# Nanobody mutations at the interface with a Thermoplasmata methyltransferase

The target was a class I SAM-dependent methyltransferase from Thermoplasmata.

Target sequence: MKESLYDIDVIHQRDMMFKKALDQLYNIYEIIFTNISFFAWLYMKFHEPSVKKEINFADIKKSDNVLHIGCGAIPYSLIIFSKDTQAQITGIDNQPQSITKAKKFIGDNKNIHIEQASGETYDVSPFDVILISYGVGDIEAVLKNTLNHLKKNGKIILRKPMTETTKYIDSVIKQHSIKKQKLLLSQESYLLMKQ

Starting nanobody, numbered sequentially: QVQLVESGGGLVQAEGSLRLSCLVSGDYFDDDAKGWYRQAPGKQREFVARIVTETFITYADSVRGRFTISKDNSKKTLYLQMGSLQPEDTAVYYCRLDDGVAYWGQGTQVTVSS

This is the structural model for those sequences.
Amino acid sequence: MKESLYDIDVIHQRDMMFKKALDQLYNIYEIIFTNISFFAWLYMKFHEPSVKKEINFADIKKSDNVLHIGCGAIPYSLIIFSKDTQAQITGIDNQPQSITKAKKFIGDNKNIHIEQASGETYDVSPFDVILISYGVGDIEAVLKNTLNHLKKNGKIILRKPMTETTKYIDSVIKQHSIKKQKLLLSQESYLLMKQ
Amino acid sequence: QVQLVESGGGLVQAEGSLRLSCLVSGDYFDDDAKGWYRQAPGKQREFVARIVTETFITYADSVRGRFTISKDNSKKTLYLQMGSLQPEDTAVYYCRLDDGVAYWGQGTQVTVSS
């Protein structure tokens, strides 16, 4: 009888400790998830003025088909382009983990399509405006592919850090750039057209 | 393994119509970007039309208003309805599927006579 009462009390305390541990795990998970989403939102808001400048810079219209090469895991440019222009926007990235996160971040936006692909070989001919992020794998191969297959009157927005360049990138800018502008965080954009 | 098989090409009079079909075998279709391309003799392959969803469709300027791309997910089939055909539309038409890698069909000939 004494052992029976003791066993019941021990079982109850164990169940309460498991419930408390589970509740604490859920609370920690919720804090991390909420903070990650908030930081992604802040990140987007800091970049929004620069992306709006690029929309105006390239005169992006609703009738345009837009591609972003190197859209990343937090594809803020796609969201801002879609919101401000209502254009059809495609984002590509060659990193599968980035694509998984980007699809989750975008959700069910009917104007945005995201797929895993390499900018070195992707068919750019359907697109009127192509945004290239500098941090994509082989930027020189991406630029070569894009310039070789860009449609007539197509536009490239090359987004890069102000301090990073190569001889090839400088030659492409010299040959094809029609406009330049500064962006936030020591970034710059060039508007390129096929001559 | 993905295979694309085009059909529905042939000879047609100017101002006529044709419907091309592309049967996709394999596990991919519904959410992948799909399209039609064409290559006339002595020319580079050129973009014709692309569909992602029924509300996410792109046409080349040369075919807008004359051609209609559509799909049937249950049949894993991509379509191109071509109307008001002109001799300049004469080409081999290729189906394409994009899923990280490009998959191409072998093509179907379309010939538009005067």
């Amino acid at each position: 009888m004494k052992e029976s009462l003791y066993d019941i009390d021990v079982i109850h305390q164990r169940d309460m400790m498991f419930k408390k541990a589970l509740d604490q795990l859920y609370n920690i998970y919720e804090i991390i998830f909420t903070n990650i989403s908030f930081f992604a939102w802040l990140y987007m808001k800091f970049h929004e003025p620069s992306v709006k400048k690029e929309i105006n810079f390239a005169d992006i219209k609703k009738s345009d088909n837009v591609l972003h090469i190197g859209c990343g895991a937090i594809p803020y440019s796609l969201i801002i382009f879609s919101k401000d222009t209502q254009a059809q926007i495609t984002g590509i990235d060659n990193q599968p983990q980035s694509i998984t996160k980007a699809k989750k971040f975008i959700g069910d936006n009917k104007n945005i399509h995201i797929e895993q692909a390499s900018g070195e070989t992707y068919d750019v001919s359907p697109f009127d405006v192509i945004l290239i992020s500098y941090g994509v794998g082989d930027i020189e191969a991406v630029l070569k592919n894009t310039l070789n297959h860009l449609k007539k009157n197509g536009k490239i927005i090359l987004r890069k850090p102000m301090t990073e360049t190569t001889k090839y990138i400088d030659s492409v800018i010299k040959q094809h750039s029609i406009k330049k502008q500064k962006l936030l965080l020591s970034q710059e954009s060039y508007l390129l057209m096929k001559q | 393994q993905v295979q694309l098989v085009e059909s529905g090409g042939g000879l047609v009079q100017a101002e006529g119509s044709l419907r091309l079909s592309c049967l996709v075998s394999g596990d991919y279709f519904d959410d992948d970007a799909k399209g039609w391309y064409r290559q006339a003799p002595g020319k580079q392959r050129e973009f014709v039309a692309r569909i992602v969803t029924e509300t996410f469709i792109t046409y080349a300027d040369s075919v807008r208003g004359r051609f209609t791309i559509s799909k049937d997910n249950s049949k894993k089939t991509l379509y191109l309805q071509m109307g008001s055909l002109q001799p300049e539309d004469t080409a081999v038409y290729y189906c394409r599927l994009d899923d990280g890698v490009a998959y191409w069909g072998q093509g179907t000939q379309v010939t538009v006579s005067s």

All structures and binding effects were computed and would need confirmation by experiment.

## CDR2 and neighbouring loops

Trial 1 introduced V52L and G100A into the binder. V52, in CDR2, rested against target H113, while G100, in CDR3, grazed target Q116. Predicted affinity fell sharply. No reliable binding pose emerged, and crowding at either position was a possible cause.

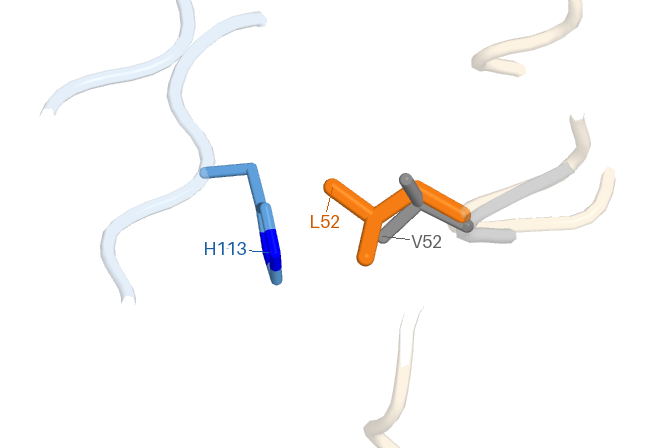
V52L overlaid on the earlier pose near target H113, with the old side chain gray, the new one orange and target residues blue. Here and below, any dashes link polar atoms that lie close in one sampled model; the text follows the consensus of the predictions, so the two can differ.

Trial 2 combined I57N and T58S in CDR2. The I57 backbone hydrogen-bonded to target Q88, and T58 packed against and hydrogen-bonded to target N65. Predicted affinity rose, making this variant the incumbent. N57 kept the backbone bond, S58 made only light contacts, and binder R96 gained a salt bridge to target D123. The benefit may have been indirect and could not be assigned to either mutation.

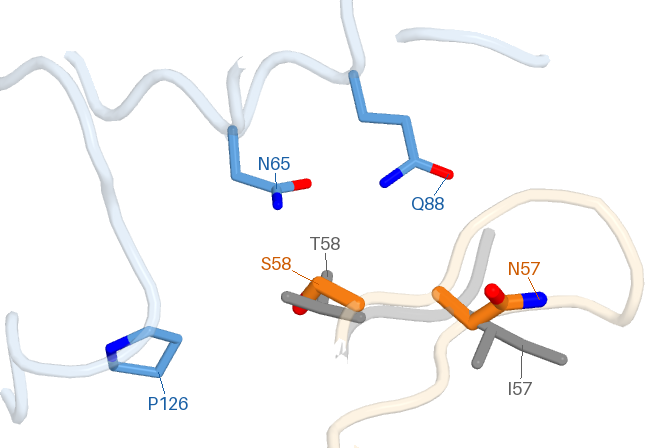
T58S and I57N with target N65, Q88 and P126.

Trial 3 paired T55L with R96L. T55 brushed target Q88, while R96, in CDR3, formed the bridge to target D123. The result was a large fall in predicted affinity, with no dependable pose. Leucine cannot pair with a carboxylate, which made R96L the likelier cause.

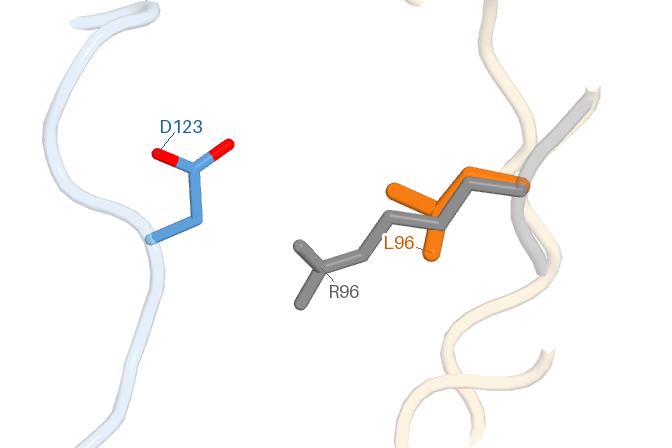
R96L overlaid on the earlier pose beside target D123.

Trial 4 tested D31S in CDR1, where the aspartate scarcely reached target H113. Predicted affinity was essentially unchanged, and the incumbent stayed. Serine was equally peripheral, and the loss of a salt bridge between binder R50 and target E115 carried no evident net cost.

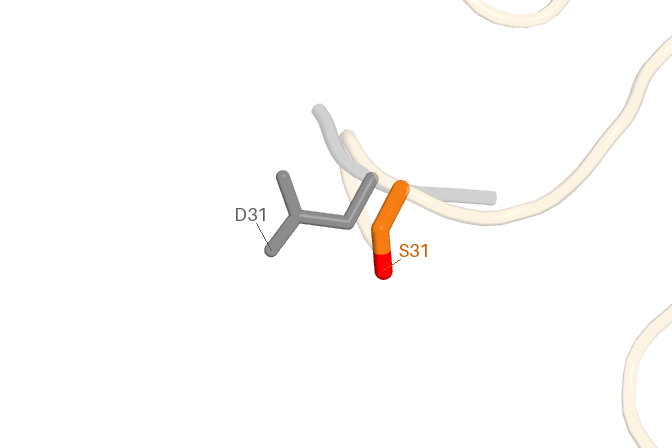
D31S, with no target residue close enough to draw.

Trial 5 made V52W and D98H, replacing the valine against target H113 and an aspartate near the like-charged target E115. Predicted affinity dropped steeply, and the binder could not be placed with confidence. Tryptophan may have been too bulky, although the histidine's effect was not separated.

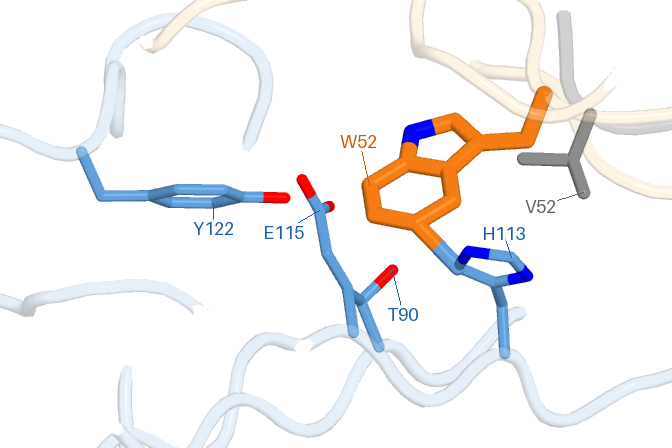
V52W with target T90, H113, E115 and Y122.

In trial 6, F56Y accompanied G100K. F56, in CDR2, lay across target Q88, I89, N111, I112 and H113, whereas G100 only skimmed target Q116. Predicted affinity fell far below the incumbent's, and the pose became uncertain. An added hydroxyl might have been hard to bury, or lysine might have disturbed CDR3.

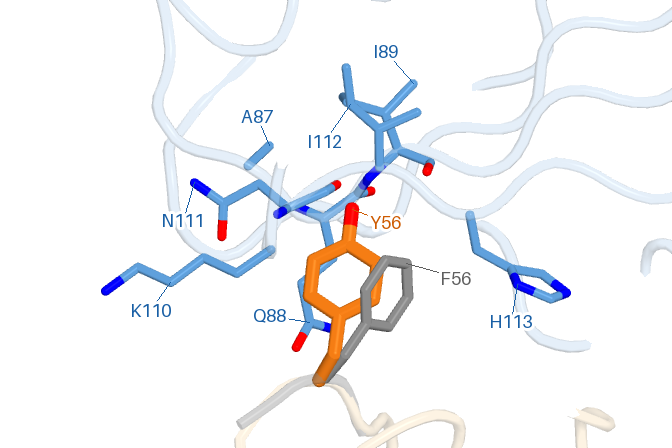
F56Y overlaid on the earlier pose near target Q88, I89 and K110 to H113.

Trial 7 changed the same packed phenylalanine and lightly touching glycine through F56I and G100I. Predicted affinity again fell heavily, without a reliable pose. Branched isoleucine may have been a poor substitute for a flat ring. Alternatively, CDR3 may have needed the backbone freedom of glycine.

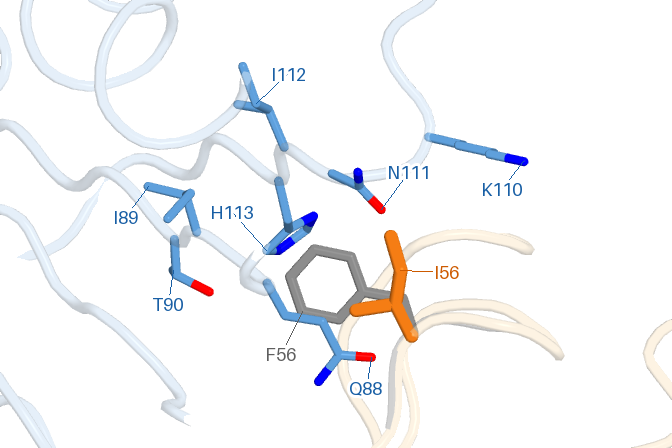
F56I overlaid on the earlier pose near target Q88 to T90 and K110 to H113.

## CDR3 and the surface around target E115

Trial 8 introduced D98S alone, removing a carboxylate close to target E115. Predicted affinity rose, and the mutation was carried forward. Serine hydrogen-bonded to that glutamate, probably turning repulsion into attraction. This apparently outweighed the loss of the binder's R50 bridge to target E115 and of F56 packing against target I89.

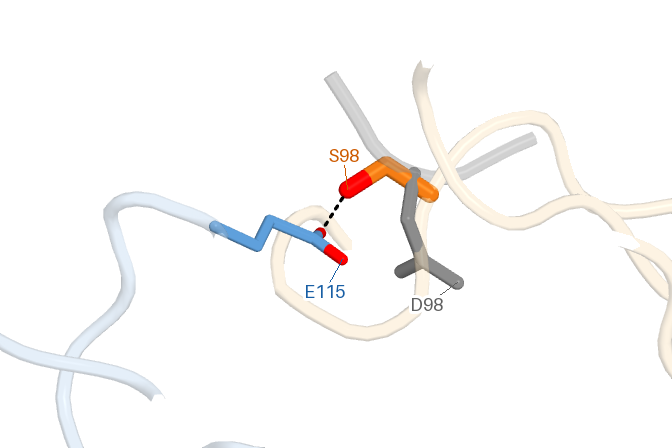
D98S beside target E115.

In trial 9, S98Y replaced the serine bonded to target E115. Predicted affinity fell, so serine was retained. Tyrosine lay against target E115, A117 and Y122 but lacked the hydrogen bond, suggesting that a small polar group suited this site better than added bulk.

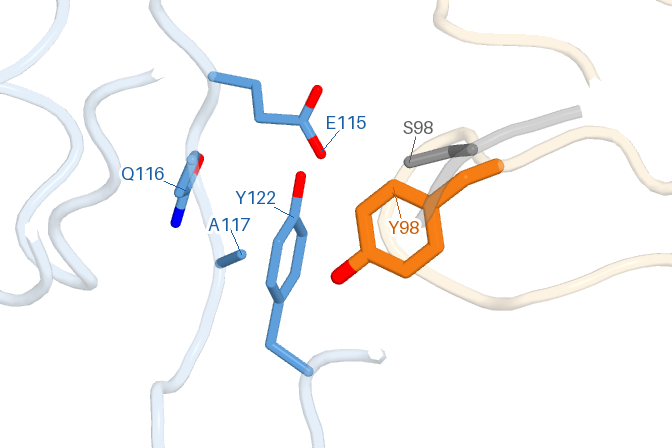
S98Y with target E115, Q116, A117 and Y122.

Trial 10 combined F56S and R96K. F56 covered target Q88 and N111 to H113, and R96 packed against and formed a salt bridge with target D123. A large fall in predicted affinity followed, and no trustworthy pose was found. Lysine preserved the charge, so the missing ring was a plausible cause, though arginine's geometry could also have mattered.

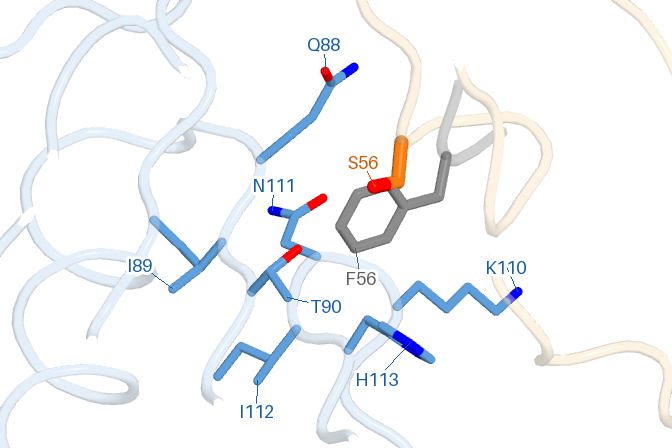
F56S with target Q88 to T90 and K110 to H113.

Trial 11 made D99S and V101A. D99 sat near target E115, packed against and hydrogen-bonded to target Y122, and shared a backbone hydrogen bond with target D123. V101 had no persistent target contact. Predicted affinity rose, and both mutations entered the incumbent.

S99 now made a backbone hydrogen bond to target T121. Binder S98 lost its bond to target E115 and settled against target Y122, to which binder R50 gained a hydrogen bond. F56 regained contact with target I89. Reduced repulsion or a reseated loop may have helped, but neither mutation was tested alone.

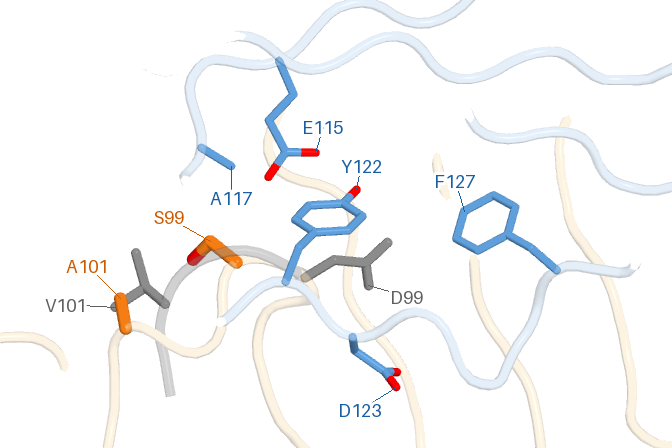
D99S and V101A with target E115, A117, Y122, D123 and F127.

## CDR1 and the contacts of CDR2 and CDR3

Trial 12 joined D31S to S58R. D31 lightly touched target H113, as S58 did target N65 and P126. Predicted affinity fell sharply. R58 packed against target N65 and hydrogen-bonded to the backbone of target S63. Binder T55 gained a backbone bond to target Q88, while F56 lost target I89. Since D31S had been neutral earlier, arginine was the likelier cause, perhaps by displacing CDR2.

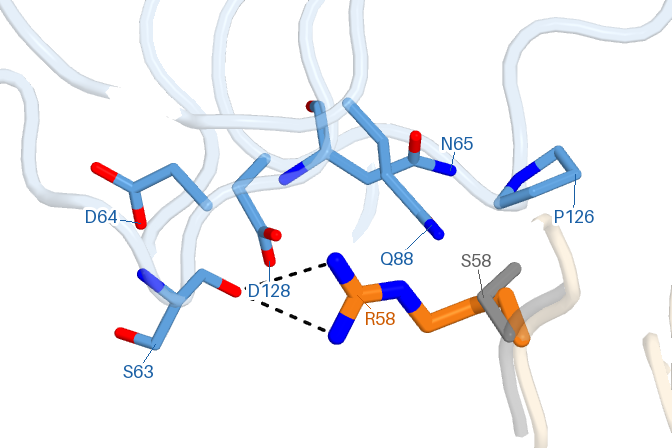
S58R with target S63, D64, N65, Q88, P126 and D128.

Trial 13 tested F56N with S98K. F56 occupied its patch around target Q88 and H113, while S98 contacted target Y122 and shared a backbone bond with target D123. Predicted affinity dropped greatly, leaving no credible pose. Loss of the ring and excess bulk at position 98 were both consistent with earlier trials.

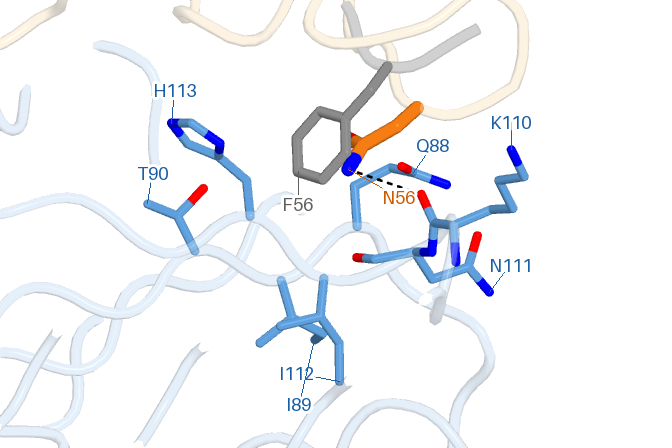
F56N with target Q88 to T90 and K110 to H113.

Trial 14 introduced D31P and S99E, altering the marginal neighbour of target H113 and the serine with a backbone bond to target T121. Predicted affinity held roughly level, and neither mutation was kept. P31 stayed peripheral. E99 approached target E115, packed against target Y122, D123 and P126, and took over the backbone bond to target D123 from S98.

Binder R96 regained its bridge to target D123 and S98 its bond to target E115, while R50 and S98 lost their contacts with target Y122. These changes may have cancelled, suggesting that charge alone did not govern position 99.

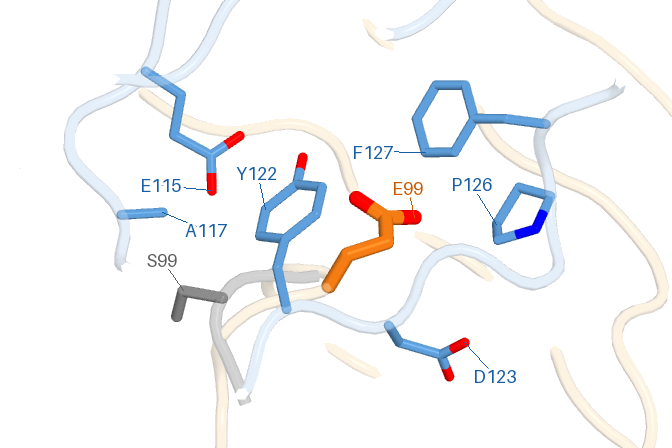
S99E with target E115, A117, Y122, D123, P126 and F127.

Trial 15 paired D32F with N57R. D32 lay near the like-charged target E115, and the N57 backbone bonded to target Q88. Predicted affinity fell by a wide margin. Both new residues made only glancing contacts, the backbone bonds at binder positions 57, 98 and 99 disappeared, and F56 lost target I89. The larger side chains may have shifted the whole binding face.

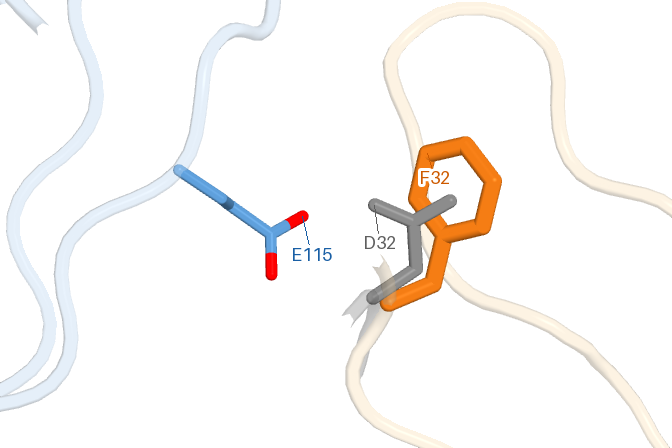
D32F beside target E115.

Trial 16 made D31N at the faint contact with target H113. Predicted affinity changed little, and the incumbent remained. Asparagine touched the target just as lightly, suggesting that the charge here was unimportant.

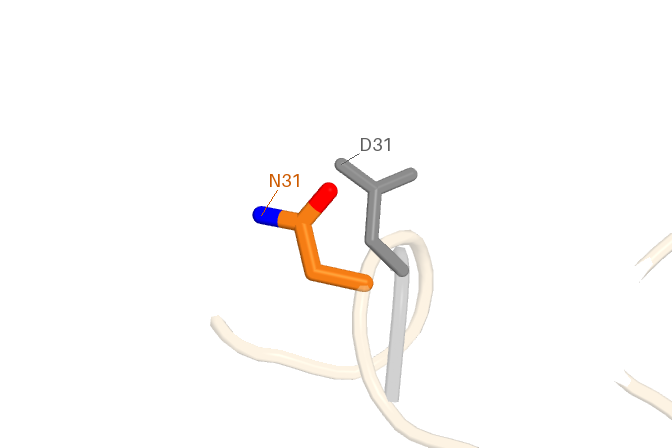
D31N, with no target residue near enough to show.

Trial 17 combined D31H and V52H, where D31 grazed target H113 and V52 pressed against it. Predicted affinity fell steeply, and no pose could be assigned reliably. Position 31 had tolerated other substitutions, so the larger, more polar residue at 52 was the more probable cause.

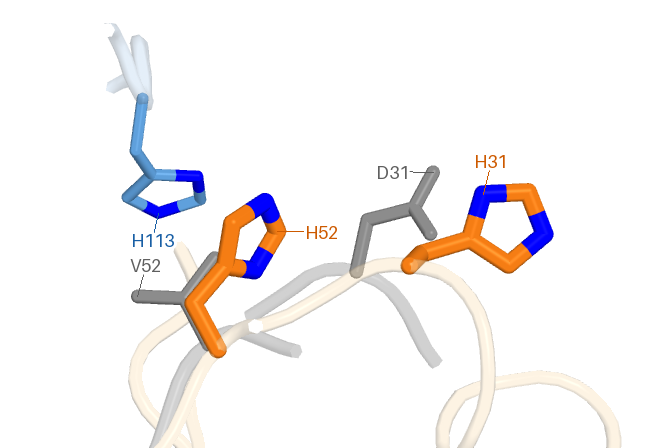
V52H and D31H with target H113.

## The whole interface

The best design came from trial 11 and carried I57N, T58S, D98S, D99S and V101A. Its predicted affinity was far above that of the starting nanobody, and its interface was modelled with confidence.

Final sequence: QVQLVESGGGLVQAEGSLRLSCLVSGDYFDDDAKGWYRQAPGKQREFVARIVTETFNSYADSVRGRFTISKDNSKKTLYLQMGSLQPEDTAVYYCRLSSGAAYWGQGTQVTVSS

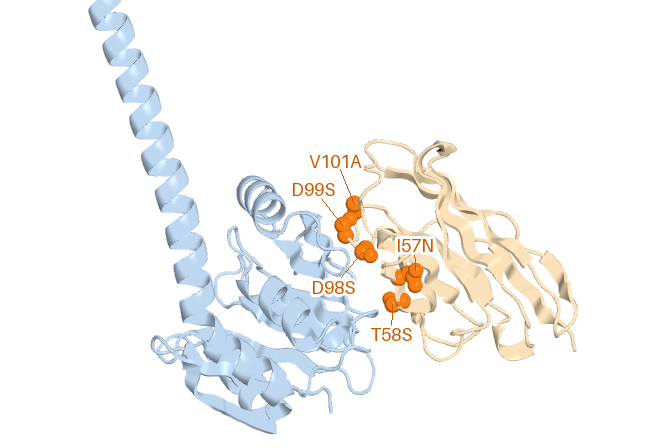
The final complex, with the target pale blue, the binder pale orange and side chains that differ from the start as orange spheres.

In CDR2, the predictions favored phenylalanine at 56 across target Q88, I89 and N111 to H113, a compact valine at 52, a backbone bond from 57 to target Q88, and a small residue at 58. In CDR3, they favored serines at 98 and 99, whose backbones bonded to target D123 and T121, respectively. Unmutated binder residues completed the interface: Y37 hydrogen-bonded to target D123, F47 and R50 packed against target P126, and R50 also bonded to target T90 and Y122.

The predictions argued against enlarging binder positions 52, 58 or 98, adding bulk at 32 and 57 together, or replacing F56, R96 or G100, although R96 had no steady contact in the final model. Except at 98, these cautions rested on paired mutations. Position 31 accepted several residues without benefit. Overall, the predictions favored preserving CDR2 packing and presenting small, neutral polar side chains to the acidic surface around target E115.